# Fitting a helical minibinder to Treponema peptidyl-tRNA hydrolase

How do you grip a surface where greasy and charged side chains sit side by side? This site on peptidyl-tRNA hydrolase from Treponema combines a strand carrying glutamate, tryptophan and valine, a helix bearing leucines, and loops rich in polar groups. A binder has to cover the nonpolar parts while leaving the polar ones with partners or access to water. All the structures and binding changes described here come from computation, not from experiment.

Target sequence: MGMRRLFIIRKDLQLSAGKLGAMVAHCAEGYWIWLIRKNLTDQNGTVHVSFDLDREIYNDYLNGRITKTICEARNLNKLLQARDMALELGLVENQDFGMINDACLTELTPEWVDENGEGRCTVGIWFKPLQDDVAHIISKKFQLYKD

Starting binder, 81 residues: HHDDLEAEIARLARRVRLKELSLRVIELRIRELEARIAAAGDDDDGENARDNLAVAEERFRQTLRAYRVVRRRYLEALRRQ

Folding the sequences together gives this model.
């Protein structure tokens, strides 16, 4: 009875090992970056961050195994089904989960253009720490990421 | 209030150009996916391309709707100038 992080990355993009590693790193940071940005105040050239953390997240994830499950989505449509499932479970986008929209600088062709005129490709989805059985509701629809 | 209106027109013009660029990018993506479908037939690559095409087409429709709204506001602002 633990918690885990679930990341789902598009397989049809055929990411190189380095790019895949970078995308997984972005996913791993997603929840913590949100927490930090929501709870910071400026202090004379530094920032102060203070927040309460859910007791379950501390006890069952941070003080546990810090387990991560990395799945593949066959294509963009399948990846967006994970987003739909998250919303149906009551998870809040850009808080409890988030999409990785890559800037398409090296290996990727843009799929759309953002508000700043930058081409974007949707590569993956990250989730906050979830109870293992909750994460499984989503992850059972996807395979583990394979070479 | 002329400076305020001029600034609003500039911001709307930029938003119009960004939506136009986005529509061009999505359209090129749609054409690429259609070419993949034609080349791949019914294999896994074709199936992935069909699924991705549905998403691109919906994104195009959504972007087109947003474009029409911002373009209308831009033209209205020009008329007030």
């Amino acid at each position: 009875m633990g918690m885990r992080r679930l990341f789902i990355i598009r397989k049809d993009l055929q990411l190189s090992a380095g790019k895949l590693g970078a995308m997984v790193a972005h996913c791993a940071e997603g929840y913590w970056i949100w927490l930090i940005r929501k709870n910071l105040t400026d202090q004379n050239g530094t920032v102060h961050v203070s927040f309460d953390l859910d007791r379950e997240i501390y006890n069952d994830y941070l003080n546990g195994r810090i387990t991560k499950t990395i799945c593949e989505a066959r294509n963009l449509n399948k990846l967006l089904q994970a987003r739909d499932m998250a919303l149906e479970l009551g998870l809040v986008e850009n808080q409890d989960f988030g999409m990785i929209n890559d800037a398409c600088l090296t290996e990727l062709t843009p799929e759309w253009v953002d508000e700043n005129g930058e081409g974007r490709c949707t590569v993956g989805i990250w989730f906050k720490p979830l109870q293992d059985d909750v994460a499984h509701i989503i992850s059972k629809k996807f395979q583990l990421y394979k070479d | 209030h002329h400076d305020d209106l001029e600034a609003e027109i500039a911001r709307l013009a930029r938003r119009v150009r960004l939506k136009e660029l986005s529509l061009r990018v999505i359209e090129l993506r749609i054409r690429e996916l259609e070419a993949r479908i034609a080349a791949a037939g019914d294999d896994d690559d074709g199936e992935n391309a069909r699924d991705n095409l549905a998403v691109a087409e919906e994104r195009f429709r959504q972007t087109l709707r947003a474009y029409r709204v911002v373009r209308r506001r831009y033209l209205e602002a020009l008329r007030r100038q």

The binder's first helix lies along the target's Pro110 to Val113, and its second reaches the stretch from Arg74 to Leu80. Each round mutates the working design, meaning the best binder so far, and is judged against it.

## Round 1: Leu18Ala/Leu21Asn/Ile26Leu

All three mutations are in the first helix, where Leu18 grazes the target's Glu115 and Gly117, Leu21 rests on Val113, and Ile26 lies against Trp112. Predicted binding is sharply reduced, and the variant has no reliable placement on the target. Losing nonpolar cover around the strand is a plausible cause, but the mutations cannot be judged separately.

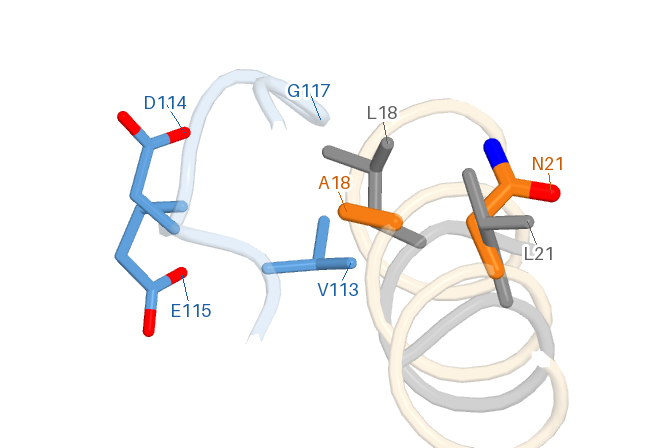
Leu18Ala and Leu21Asn near the target's Val113, Glu115 and Gly117, with old side chains in gray, new ones in orange and target residues in blue. Dashes in these pictures mark polar contacts in a single prediction; the text follows the consensus of the predictions, so the two can differ.

## Round 2: Arg59Gln

Arg59, in the binder's second helix, lies against the target's Trp112. With glutamine there, the design is predicted to bind far worse, and its position becomes uncertain. Arginine's flat, positive guanidinium group pairs well with aromatic rings, and a shorter, neutral amide may be a poor substitute.

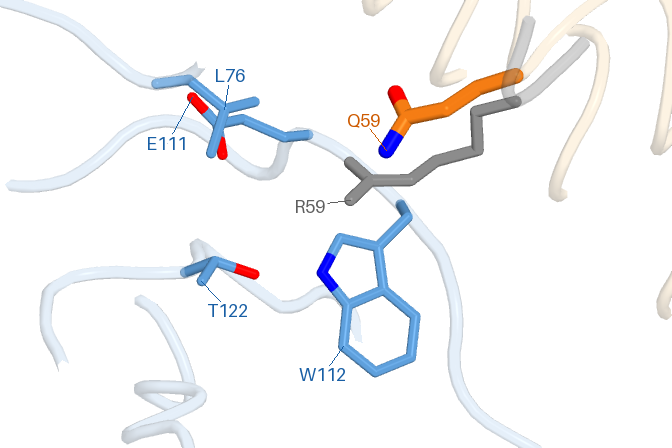
Arg59Gln with the target's Leu76, Glu111, Trp112 and Thr122.

## Round 3: Arg59Lys

The same arginine beside the target's Trp112 now becomes lysine, which keeps the positive charge. Predicted binding again drops steeply, with no dependable pose. Taken with the glutamine result, this suggests that charge alone is insufficient and that arginine's reach or flat end matters.

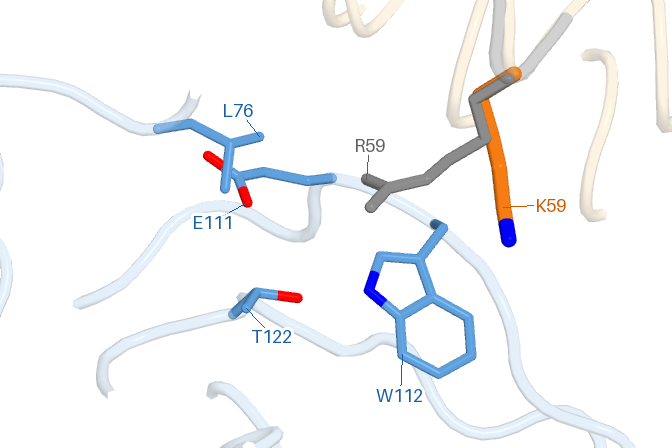
Arg59Lys beside the target's Glu111 and Trp112.

## Round 4: Val25Met

Val25 sits in the first helix, nestled among the target's Pro110, Trp112 and Val113. The methionine variant is predicted to bind much worse. No clear binding mode emerges, but a longer, flexible side chain may not fit the space that compact valine fills.

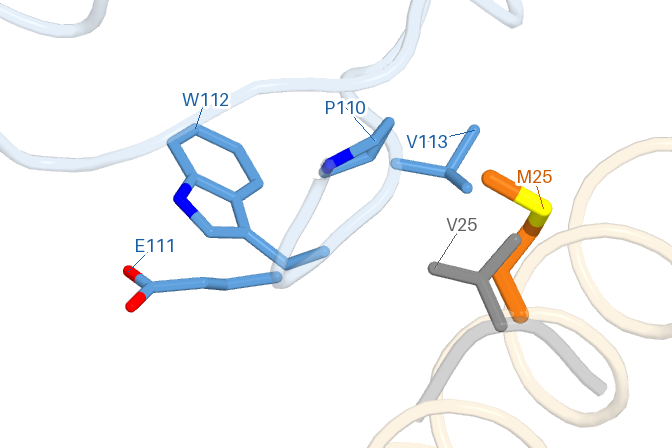
Val25Met and the target segment from Pro110 to Val113.

## Round 5: Leu21Phe/Asp44Ser/Arg59Lys

Leu21 covers the target's Val113, Asp44 in the second helix forms a salt bridge with its Arg74, and Arg59 meets its Trp112. The result is a large reduction in predicted binding and an unresolved pose. Arg59Lys does comparable damage alone, so this says little about the other two mutations.

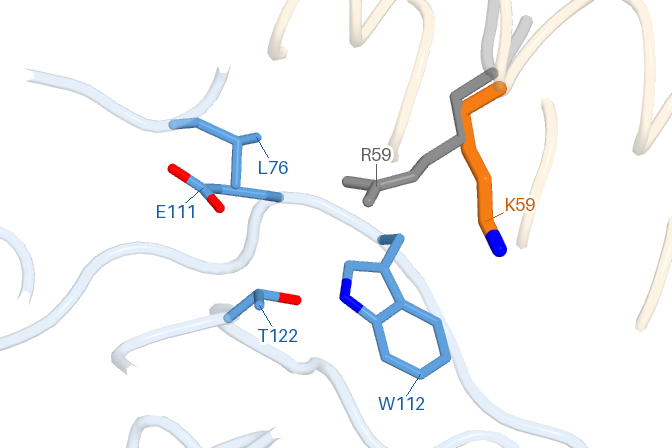
Arg59Lys, one of this round's mutations, near the target's Glu111 and Trp112.

## Round 6: Leu18Phe/Leu21Pro/Asp44Ser

Leu18 skims the target's Glu115 and Gly117, Leu21 touches Val113, and Asp44 pairs with Arg74. This combination is predicted to bind far worse and cannot be placed with confidence. Proline lacks the backbone NH that a helix relies on, making it a natural suspect, though the added bulk at 18 or the removed charge at 44 could also contribute.

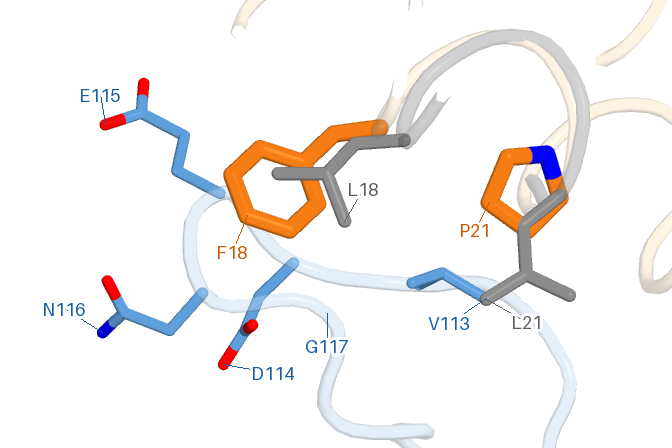
Leu18Phe and Leu21Pro alongside the target's Val113 to Gly117.

## Round 7: Arg14Ala

Arg14, in the first helix, only brushes the target's Glu115 and Asn116. Predicted binding is essentially unchanged, and the starting binder remains the working design. Ala14 makes no lasting contact, and the hydrogen bond from the binder's Ser22 to the target's Val113 backbone disappears. The arginine seems to contribute little, as is common for exposed side chains at an interface rim.

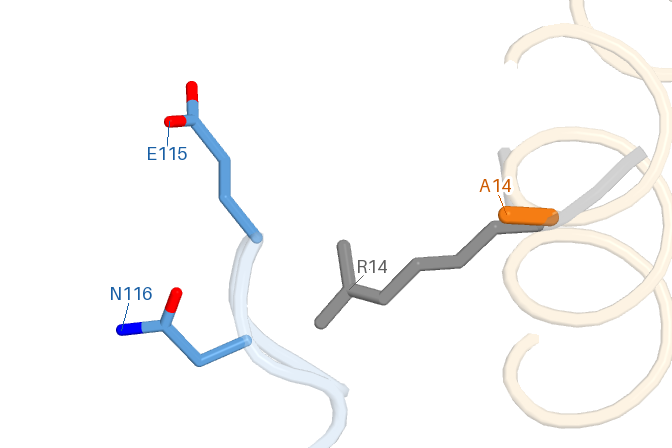
Arg14Ala near the target's Glu115 and Asn116.

## Round 8: Asp51Glu

In the second helix, Asp51 hydrogen-bonds to the target's Asn75 and sits against both Asn75 and Asn77. Glutamate reduces predicted binding and leaves the pose in doubt. The charge is the same, so the extra methylene may carry the carboxylate past its partner.

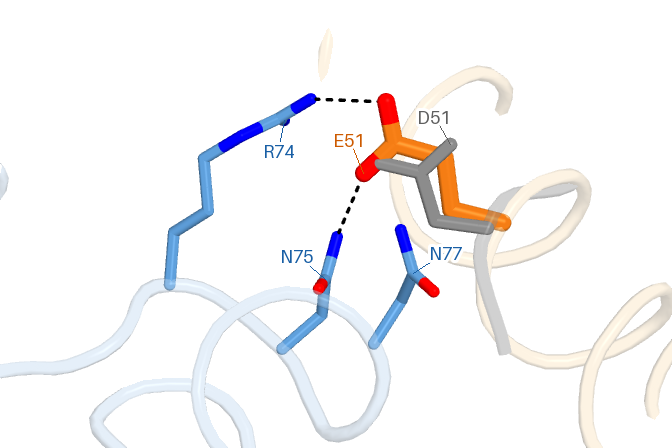
Asp51Glu with the target's Arg74, Asn75 and Asn77.

## Round 9: Val55Phe

One helical turn along, Val55 fits against Leu76, Asn77 and Leu80 on the target's helix. Predicted binding is greatly reduced with phenylalanine, and no trustworthy complex results. Although the patch is largely nonpolar, a rigid ring probably needs more room than these two helices leave between them.

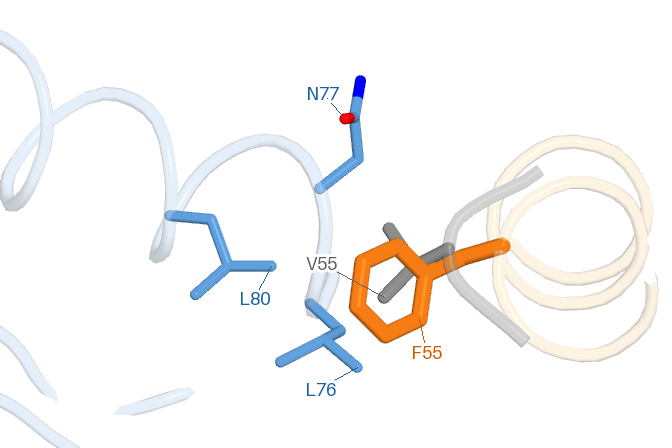
Val55Phe facing the target's Leu76, Asn77 and Leu80.

## Round 10: Arg14Tyr/Ser22Val/Val25Trp

Arg14 lies at the rim by the target's Glu115 and Asn116, Ser22 touches Val113 and hydrogen-bonds to its backbone, and Val25 contacts Pro110, Trp112 and Val113. The variant is predicted to bind much worse, without a credible pose. Crowding by tryptophan would fit the methionine result at 25, but valine at 22 also removes a hydrogen-bonding group, so the blame stays unassigned.

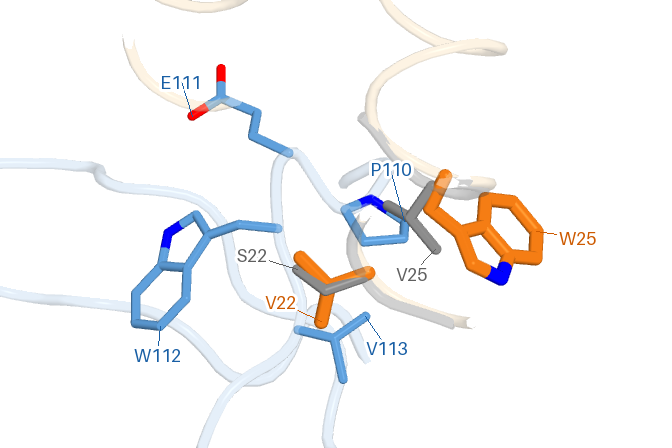
Ser22Val and Val25Trp by the target's Pro110 to Val113, with the variant laid onto the working design's pose.

## Round 11: Asn52Phe

Asn52, in the second helix, hydrogen-bonds to the target's Asp12 and to the backbone of its Leu76. Predicted binding is reduced. The binder adopts a different pose, with Phe52 against the target's Met85, Glu88 and Leu89. A phenyl ring cannot replace the amide's hydrogen bonds, which may be what helps hold the original arrangement.

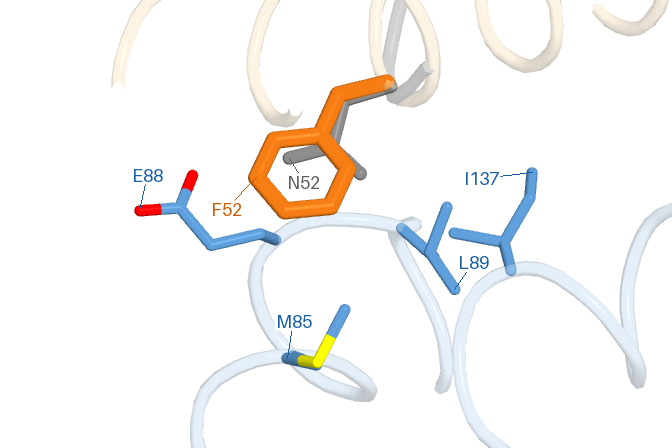
Asn52Phe near the target's Met85, Glu88, Leu89 and Ile137, with the old binder laid onto the new pose.

## Round 12: Leu18Val

Leu18 makes only glancing contact with the target's Glu115 and Gly117. With valine, predicted binding is improved, and this becomes the working design. Val18 settles against both residues, although the binder's Ser22 loses its hydrogen bond to the target's Val113 backbone. Glycine leaves the target's main chain exposed, and a compact, branched side chain may fit it more snugly than leucine does.

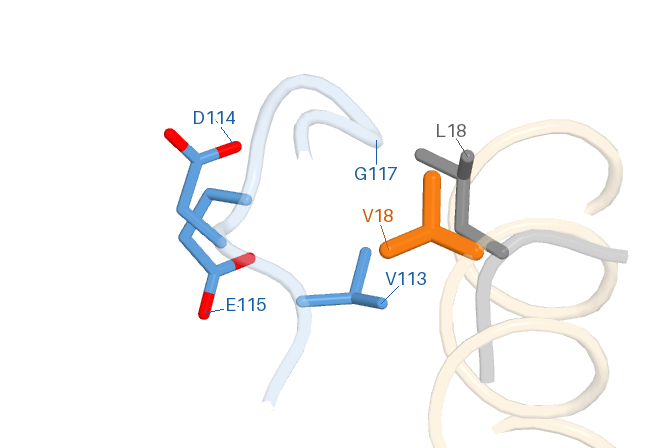
Leu18Val beside the target's Val113, Asp114, Glu115 and Gly117.

## Round 13: Asn48Met

Asn48, in the second helix, lies against the target's Arg74 and Asn75 and hydrogen-bonds to both. Methionine is predicted to bind far worse than the Val18 working design, and the placement becomes unreliable. It can supply nonpolar contact, but this polar loop probably needs the donor and acceptor that an amide provides.

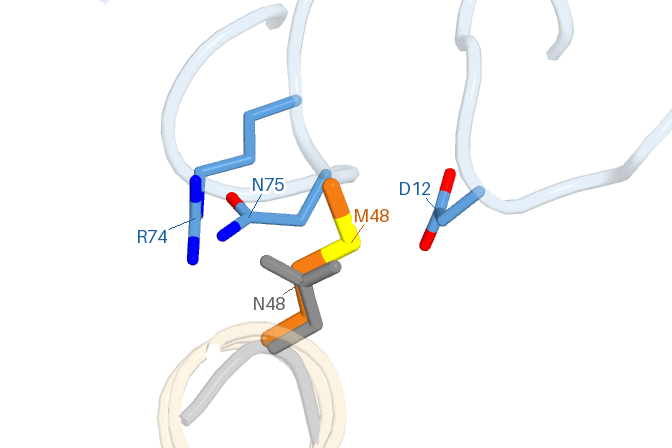
Asn48Met near the target's Asp12, Arg74 and Asn75, with the variant superimposed on the working design's pose.

## Round 14: Asp51Glu

This mutation returns in the Val18 background, where Asp51 touches and hydrogen-bonds to the target's Asn75. Here the reduction in predicted binding is large, and the pose is again uncertain. A loss in both backgrounds supports the idea that this position needs aspartate's shorter reach.

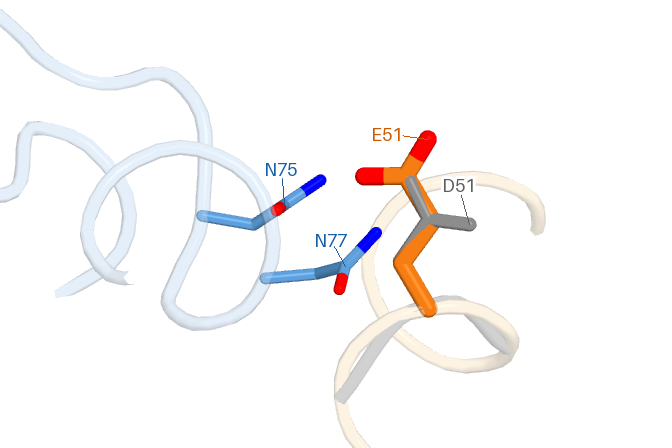
Asp51Glu by the target's Asn75 and Asn77, with the variant overlaid on the working design's pose.

## Round 15: Ser22Asn/Leu28Ala/Glu32Arg

Along the first helix, Ser22 now simply rests on the target's Val113, Leu28 has no persistent target contact, and Glu32 just reaches Thr109. The trio is predicted to bind better, and all three mutations join Val18 in the working design.

Asn22 restores the hydrogen bond to the target's Val113 backbone, Arg32 makes one to the Pro110 backbone, and Ala28 stays out of contact. The binder's Val25 and Ile26 gain contact with the target's Glu111 and Trp112 respectively, while Arg59 loses a salt bridge to Glu111 present in the previous working design. Longer polar side chains may reach the target's backbone more easily, but no single mutation can be credited.

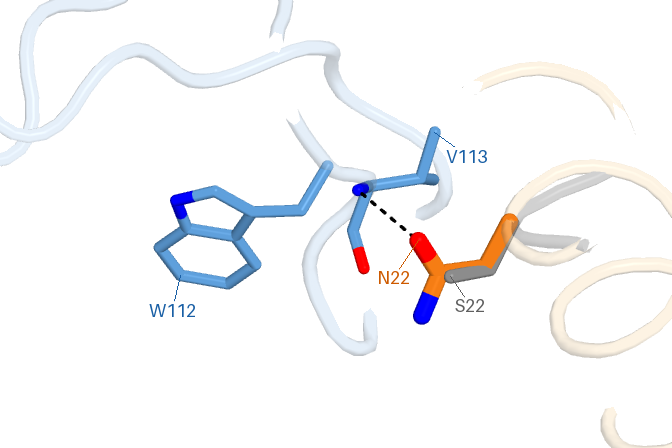
Ser22Asn next to the target's Trp112 and Val113.

## Round 16: Arg29Phe

Arg29, in the first helix, lies against the target's Glu111 and forms a salt bridge with it, but is also close to the target's positively charged Arg10. Phenylalanine improves predicted binding and is kept.

Phe29 stays against Glu111. Elsewhere, the binder's Arg32 gains contact with the target's Thr109, Asn52 closes onto Leu76, and Asn48 gains a hydrogen bond to the Arg74 backbone. Relieving the repulsion from Arg10 while still covering Glu111 plausibly outweighs the lost salt bridge.

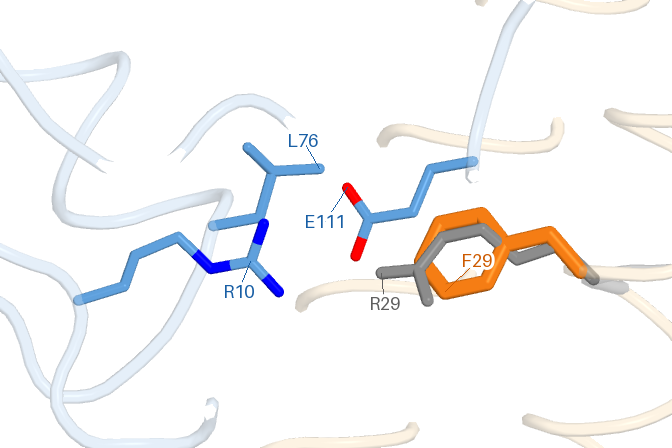
Arg29Phe with the target's Arg10, Leu76 and Glu111.

## The resulting design

The best design overall carries Leu18Val/Ser22Asn/Leu28Ala/Arg29Phe/Glu32Arg. It is predicted to bind far better than the starting binder, with a confidently modelled interface.

Final sequence: HHDDLEAEIARLARRVRVKELNLRVIEAFIRRLEARIAAAGDDDDGENARDNLAVAEERFRQTLRAYRVVRRRYLEALRRQ

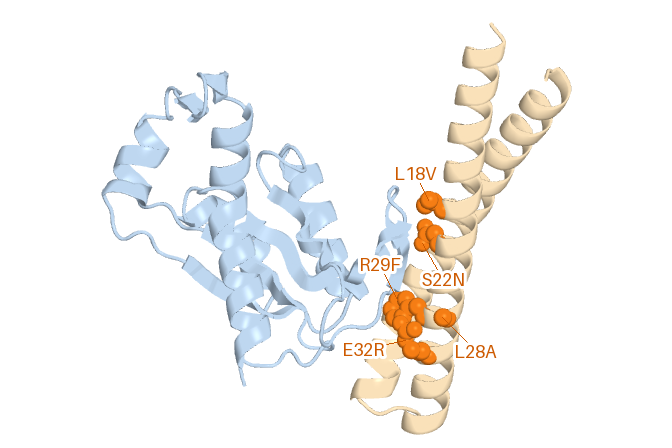
The whole final complex, with the target in pale blue, the binder in pale orange and side chains that differ from the start as orange spheres.

## What this target wants from a binder

On the first helix, the predictions favor close-fitting nonpolar side chains: Val18 against the target's Glu115 and Gly117, and Val25 against Pro110 through Val113. Leu21 and Ile26 cover the target's Val113 and Trp112, though neither is tested alone. At 29, a neutral ring is preferred to a positive charge near the target's Arg10. Asn22 and Arg32 hydrogen-bond to the target's backbone and are favored as a package with Ala28.

On the second helix, the predictions favor short polar side chains facing the target's loops: Asn48 for Arg74 and Asn75, Asp51 for Asn75, and Asn52 for Asp12 and the Leu76 backbone. The binder's Glu47 adds a salt bridge to Arg74. Position 55 suits a small hydrophobe against the target's Leu76 and Leu80, and position 59 suits arginine against Trp112.

The changes to avoid, on these predictions, are extra bulk at 25 or 55, nonpolar replacements for the asparagines at 48 and 52, and the seemingly conservative swaps to glutamate at 51 or lysine at 59.